# Side-chain replacements in a nanobody designed against an ACT domain-containing protein

The target is a bacterial ACT domain-containing protein: MVAKQLSIFLENKSGRLTEVTEVLAKEGVNLSALCIAENADFGILRGIVSEPDKAYKALKDNHFAVNVTDVVGISCPNIPGSLSKVLRFLSDEGVFIEYMYSFANGNTANVIIRPNDMENCIRVLTEKKVDLLAASDLYKL

Starting nanobody, numbered sequentially rather than by an antibody scheme: QVQLVESGGGLVQVGGSLRLSCVVSGSDFIVDRVGWYRQAPGKRREMVADIDPLGRPYYAGSVKGRFTISRDNAKKTSYLQMNNVKPEDTGVYYCRLEEGEIYWGQGTQVTVSS

Structure prediction before any mutation:
Amino acid sequence: MVAKQLSIFLENKSGRLTEVTEVLAKEGVNLSALCIAENADFGILRGIVSEPDKAYKALKDNHFAVNVTDVVGISCPNIPGSLSKVLRFLSDEGVFIEYMYSFANGNTANVIIRPNDMENCIRVLTEKKVDLLAASDLYKL
Amino acid sequence: QVQLVESGGGLVQVGGSLRLSCVVSGSDFIVDRVGWYRQAPGKRREMVADIDPLGRPYYAGSVKGRFTISRDNAKKTSYLQMNNVKPEDTGVYYCRLEEGEIYWGQGTQVTVSS
């Protein structure tokens, strides 16, 4: 249910993202999903990896500023309206989504959600029978 | 070890201003979410303000427009500027850091007097 996301500081210099991916590759760690959030000065790489603890250590050893952030993953049909229904469930219960990102896999979409209230988010998703992904399934995507 | 040290609390008159500081050690800070919570006597600890790693602030409705949260990543410090304080702002203010786990400071007392 709750999965570990890496949050990695990216300076506003070229090549930093490449270096992160090279560190992960050297350790044999796959990057299943990612997004980059940025402001005018820097970016934060948000990533789901195959081995979060191994990746965290490798990135720390290579002097990256990195944190582990709790997220939840869901699966929904890759059709119009399926995501909006889930988002309506959450908003109707007062769950604020700080950010999210998604990727399609054939006829399904995998959605990574960072809510302000993880316990309430999981409660609502469970009550509405939304397909919650196991953390292990997220790491092997 | 992650440690959070608050300072800047004290007595302030209604309508006055106060600035709280939270110095963080033992974390990278720049990738962490940091915020301020408060607890009034007989009440539950509540969120006051929060600032994400990108510097985007979030406020409780009761303090919006009066308080300003900021962060100085070079000093690993979060600030809460409290302006136009009210009696209901009285309480113990806690710094909160989310770095894999949640960490709390010891708290600093703010007392708003008439």

All structures and effects on binding here are computed predictions, not measurements.

## L54V/E99L

The first candidate replaces binder Leu54 in CDR2 and Glu99 in CDR3. Leu54 lies against target Ala37, Glu38, Phe42 and Ile44, with a backbone hydrogen bond to Asn39, while Glu99 only grazes target Tyr56 and Asn67.

For the L54V/E99L variant, the predicted binding affinity declines. The model cannot place it reliably on the target. Valine is shorter than leucine and may underfill the site, although the two replacements cannot be separated.

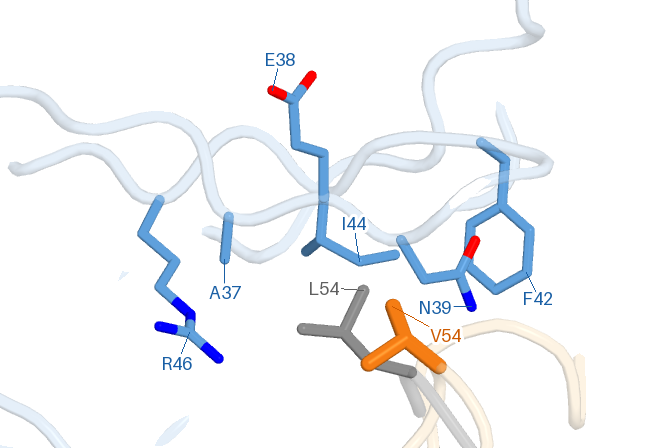
L54V overlaid on the earlier pose near target Ala37, Phe42 and Ile44, with the old side chain gray, the new one orange and target residues blue. These views use one predicted model apiece and draw its polar contacts as dashes; the text follows the consensus of the predictions, so the two can differ.

## D28Y/E99I

Binder Asp28 in CDR1 forms a salt bridge with target Lys60 and rests against Ala65. It becomes tyrosine, and the peripheral Glu99 becomes isoleucine.

Variant D28Y/E99I shows a computed loss in affinity, again without a dependable binding mode. Tyrosine cannot supply the charge that pairs with Lys60, a plausible cost, though the isoleucine may also contribute.

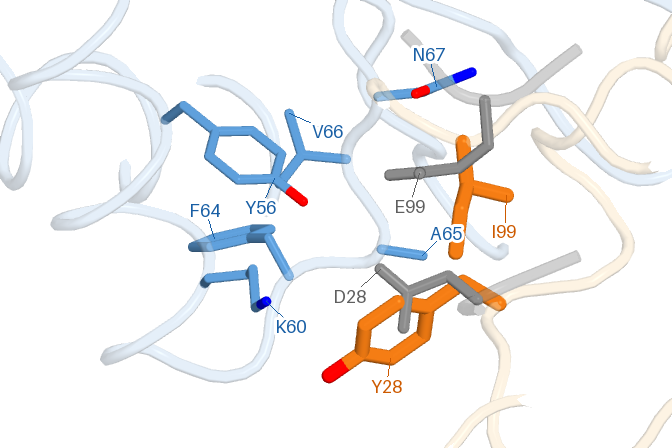
D28Y/E99I beside target Tyr56, Lys60, Ala65 and Asn67.

## L54V/Y58F

Valine again replaces binder Leu54 at the target patch around Phe42 and Ile44. Binder Tyr58, a CDR2 residue lying against target Phe96, becomes phenylalanine.

With L54V/Y58F in place, the target is predicted to be engaged less well than by the current lead, still the starting design. The arrangement of the complex is uncertain. Phenylalanine retains the aromatic ring and L54V has now appeared in two losses, so suspicion falls on the valine, without proof.

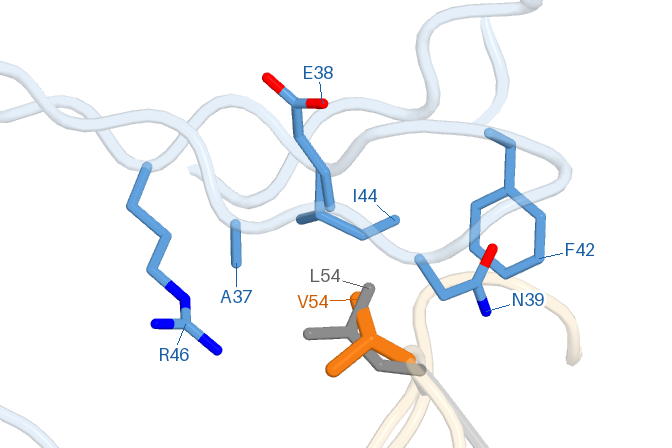
L54V among target Ala37, Glu38, Phe42 and Ile44.

## R33N/L54Y

Binder Arg33 in CDR1, which forms a salt bridge with target Glu98, becomes asparagine. Tyrosine takes the place of Leu54 against target Ala37, Glu38, Phe42 and Ile44.

In terms of predicted binding, R33N/L54Y makes the binder inferior to the current lead. No trustworthy placement emerges. Either removing the positive charge or fitting a rigid ring into the leucine's space could be responsible.

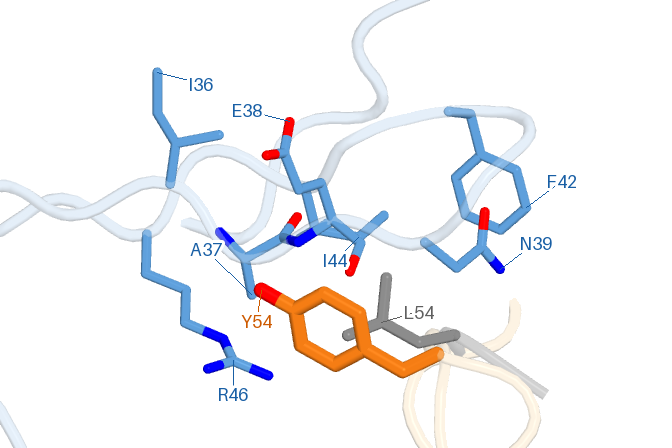
L54Y overlaid on the earlier pose near target Ala37, Asn39, Phe42 and Ile44.

## D52E

Binder Asp52 in CDR2 has no consistent contact with the target. Glutamate keeps its charge and lengthens it by one methylene group.

For the D52E variant, the modelled affinity improves greatly, and this candidate becomes the current lead. Glu52 only brushes target Arg46. A longer reach toward this positive side chain may help, but so slight a contact does not explain the size of the gain.

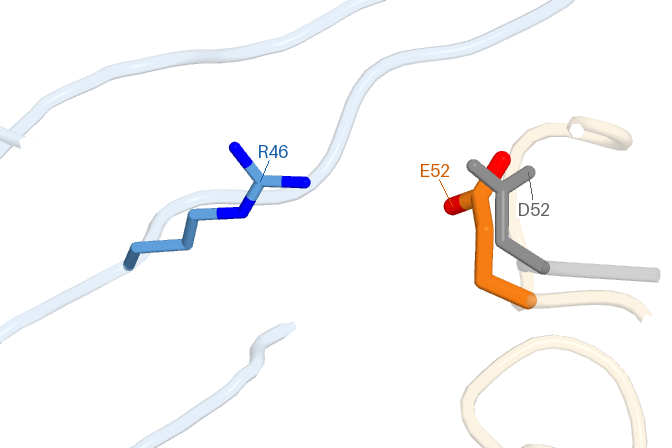
D52E next to target Arg46.

## E98F

The binder's own Glu98, in CDR3, forms a salt bridge with target Arg114 and a backbone hydrogen bond to Asn67, while lying near the like-charged Asp70. Phenylalanine replaces it.

Variant E98F gives a large predicted loss in affinity, and the model no longer settles on a complex. The salt bridge probably outweighs any repulsion from Asp70, and a bulky nonpolar ring may fit this charged site poorly.

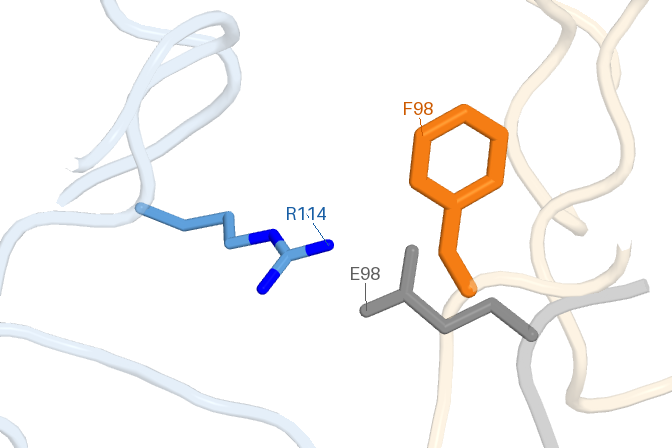
E98F beside target Arg114.

## I30S

Binder Ile30 in CDR1 sits against the rings of target Phe9 and Phe42. This candidate puts serine there.

With I30S in place, computed engagement of the target is far worse than for the current lead. Ser30 still touches Phe9 but no longer reaches Phe42. A small polar side chain presumably leaves uncovered the aromatic surface that isoleucine buries.

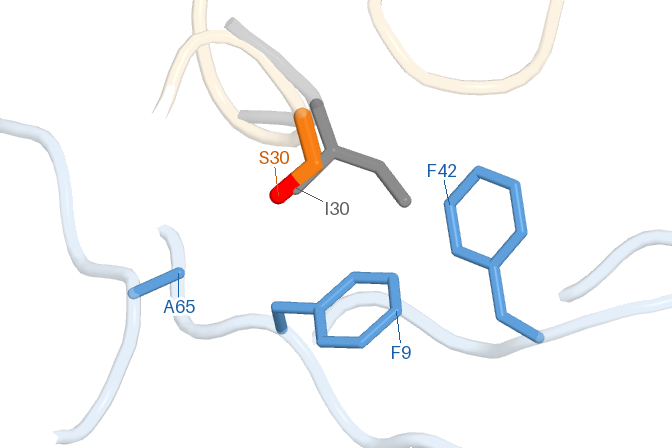
I30S with target Phe9, Phe42 and Ala65.

## D32N/G55A

Binder Asp32 in CDR1, hydrogen-bonded to target Asn67, becomes asparagine. Binder Gly55 in CDR2, which makes no regular target contact, becomes alanine.

D32N/G55A is expected to make the binder inferior to the current lead. Asn32 keeps only a marginal contact with Asn67, while Ala55 and Glu52 now meet target Tyr99. Binder Asp50 and Glu52 both lie near target Glu98, which loses its contact with Tyr58, and the backbone bond from Leu54 to target Asn39 disappears. The lost hydrogen bonds and the clustered negative charges are both possible causes.

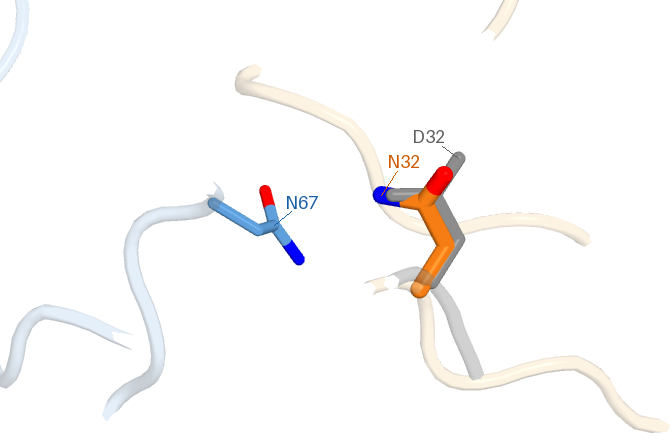
D32N beside target Asn67.

## Y58L

Binder Tyr58 contacts target Phe96 and Glu98 in the current lead. Leucine keeps a hydrophobic side chain here but drops the ring and hydroxyl.

For the Y58L variant, the predicted affinity declines. Leu58 touches target Phe96 and Asn116, and binder Glu52 gains a salt bridge with target Arg114 while approaching the like-charged Glu98. Hydrogen bonds from binder Asp32, Leu54 and Glu99 to target Asn67, Asn39 and Tyr56, respectively, are lost. Such scattered changes suggest that the tyrosine helps set how the binder sits.

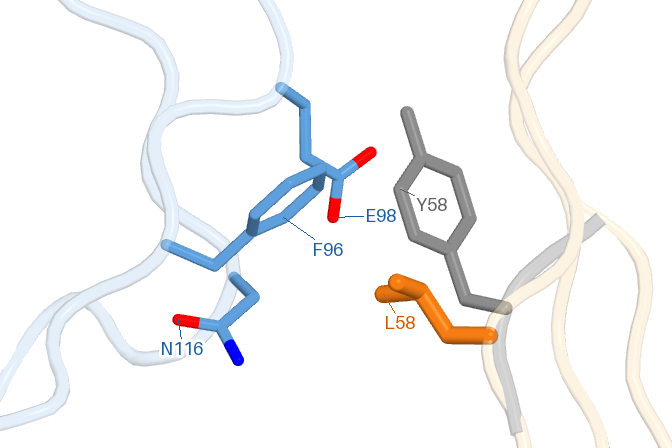
Y58L among target Phe96, Glu98 and Asn116.

## V34I/E99D

Binder Val34 in CDR1, with no persistent target contact, becomes isoleucine. Binder Glu99, hydrogen-bonded to target Tyr56 in the current lead, is shortened to aspartate.

Variant V34I/E99D yields a computed gain in affinity and becomes the current lead, carrying D52E with it. Ile34 makes no lasting contact either, and Asp99 gives up the Tyr56 bond and merely skims target Asn67. Binder Glu98 is no longer close to target Asp70, which may ease repulsion. The contacts otherwise leave the gain unexplained, and neither replacement can be credited alone.

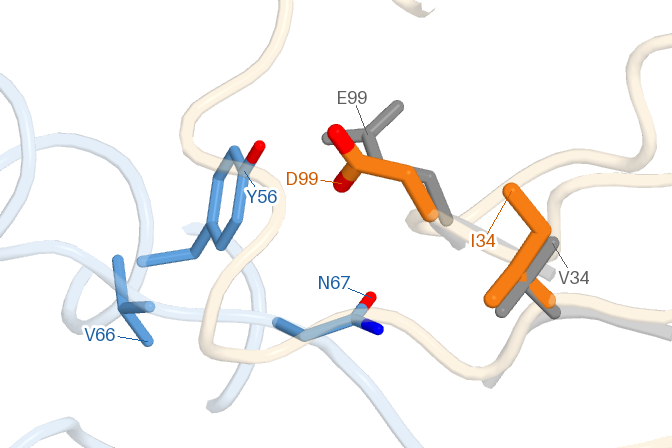
V34I/E99D with target Tyr56, Val66 and Asn67.

## I30Q/L54R

Glutamine replaces binder Ile30, which contacts target Phe9 and Phe42. Arginine replaces Leu54, which contacts target Ala37, Glu38, Phe42 and Ile44.

With I30Q/L54R in place, the target is predicted to be engaged far less well than by the current lead. The model finds no convincing docked position. Both replacements put polar groups against a largely hydrophobic surface, and the nearby target Glu38 apparently offers too little compensation.

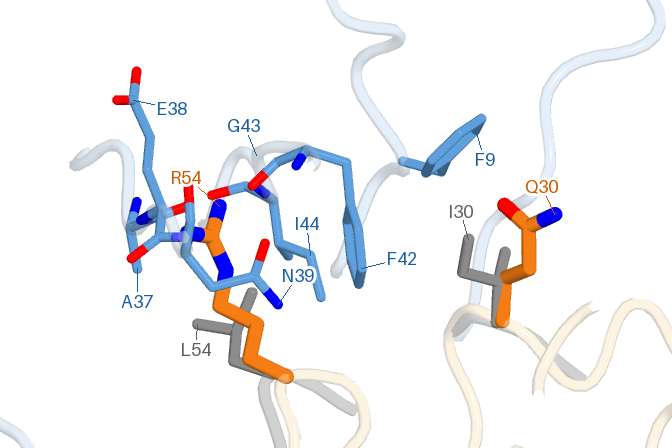
I30Q/L54R overlaid on the earlier pose near target Phe9, Glu38, Phe42 and Ile44.

## D50Q/G55A

Neither binder Asp50 nor Gly55, both in CDR2, touches the target consistently in the current lead. They become glutamine and alanine.

In terms of modelled binding, D50Q/G55A makes the binder superior to the current lead, and both replacements are carried forward. Gln50 lies against target Glu98 and hydrogen-bonds to it and to the backbone of Asn116. Ala55 nestles against target Glu98 and Tyr99.

Elsewhere, binder Arg33 gains a hydrogen bond to the backbone of target Pro115, and Glu52 pairs with target Arg114 despite nearing Glu98. The backbone bond from Leu54 to target Asn39 and the contact of Tyr58 with target Glu98 are lost, evidently at a bearable cost.

G55A also appeared in a losing candidate, where Asp50 lay near target Glu98. A neutral hydrogen-bond donor plausibly suits that acidic neighbor better, although neither replacement is tested alone.

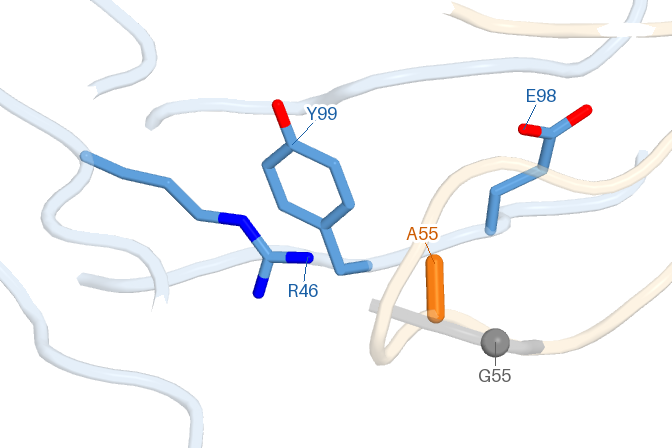
G55A near target Arg46, Glu98 and Tyr99, with the old binder overlaid on the new pose.

## D99Y

Binder Asp99 has only a glancing contact with target Asn67. It is exchanged for the much larger, uncharged tyrosine.

For the D99Y variant, the predicted affinity holds about steady, and the current lead keeps Asp99. Tyr99 hydrogen-bonds to target Lys60 and binder Arg33 comes against target Arg114, but the bond from Asp32 to target Asn67 is lost. These changes may offset one another. Position 99 appears not to require a negative charge.

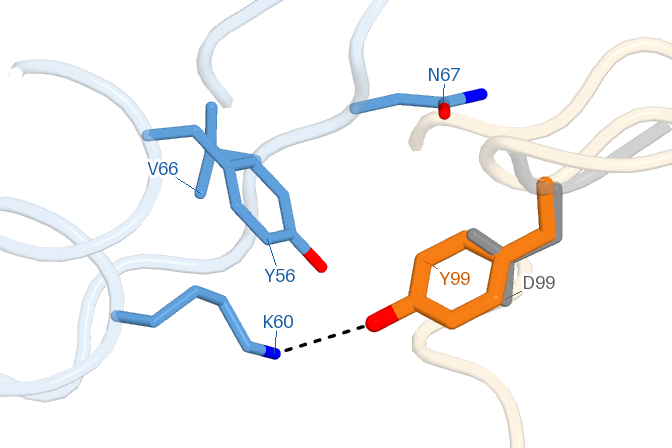
D99Y among target Tyr56, Lys60, Val66 and Asn67.

## P53Y/L54W

Binder Pro53 in CDR2 rests on target Phe42 and Ile44, and Leu54 now contacts Ala37, Glu38, Asn39, Phe42, Gly43 and Ile44. Both form backbone hydrogen bonds to target Arg46. They become tyrosine and tryptophan, respectively.

Variant P53Y/L54W suffers a large computed loss in affinity, and its position on the target is unresolved. Two adjacent bulky rings may crowd the site, and removing proline may also loosen the loop.

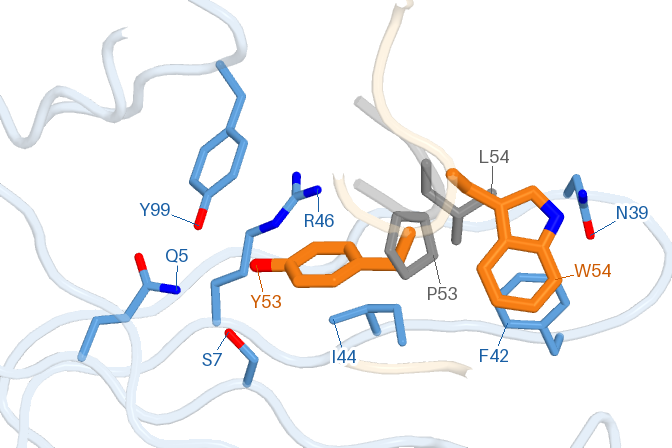
P53Y/L54W overlaid on the earlier pose near target Phe42, Ile44, Arg46 and Tyr99.

## L54W

Tryptophan alone replaces binder Leu54 in its site between target Ala37 and Ile44, with Pro53 retained.

With L54W in place, predicted engagement is far worse than for the current lead. Trp54 keeps the backbone bond to Arg46 and the leucine's neighbors except Asn39. However, binder Pro53 loses target Phe42, and binder Arg56 no longer lies against target Glu98. The large indole probably displaces the surrounding loop, so covering much the same residues does not amount to fitting as well.

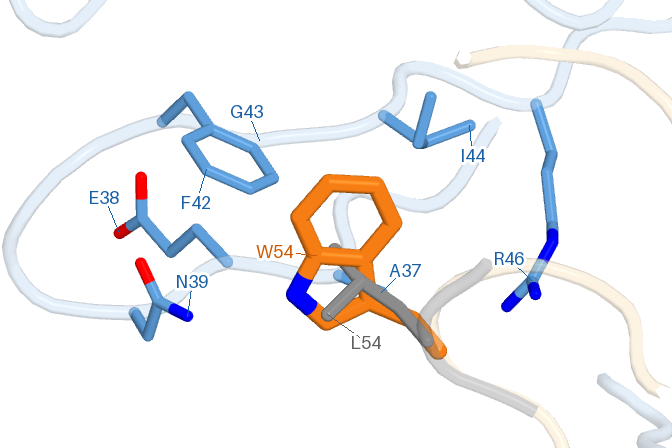
L54W among target Ala37, Glu38, Phe42, Ile44 and Arg46.

## What the predictions favor

The best design carries V34I/D50Q/D52E/G55A/E99D. It has a confidently modelled interface and is predicted to bind far better than the starting nanobody.

Final sequence: QVQLVESGGGLVQVGGSLRLSCVVSGSDFIVDRIGWYRQAPGKRREMVAQIEPLARPYYAGSVKGRFTISRDNAKKTSYLQMNNVKPEDTGVYYCRLEDGEIYWGQGTQVTVSS

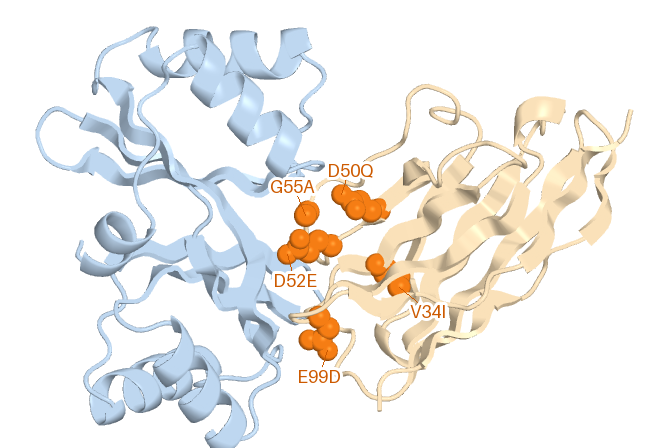
The final complex, with the target pale blue, the binder pale orange and side chains that differ from the start as orange spheres.

The predictions favor medium-sized aliphatic side chains on the target's hydrophobic patch: binder Ile30 against Phe9 and Phe42, and Leu54 against Ala37, Phe42 and Ile44. Binder Pro53 and Val31 extend this packing, though neither is tested alone. Tyrosine is preferred to leucine at binder position 58, beside target Phe96.

At the polar sites, the predictions favor binder Glu98 paired with target Arg114, and glutamate over aspartate at position 52. Gln50 and Ala55 together suit the surface around target Glu98. Binder Asp28, Asp32 and Arg33, which meet target Lys60, Asn67 and Glu98 respectively, seem worth keeping, on the weaker evidence of paired replacements. Binder position 99 accepts aspartate or tyrosine about equally.

The changes to avoid, by these predictions, are polar residues at binder position 30, an aromatic ring in place of binder Glu98, and departures from leucine at 54, where every candidate with a smaller, aromatic or charged side chain fares worse.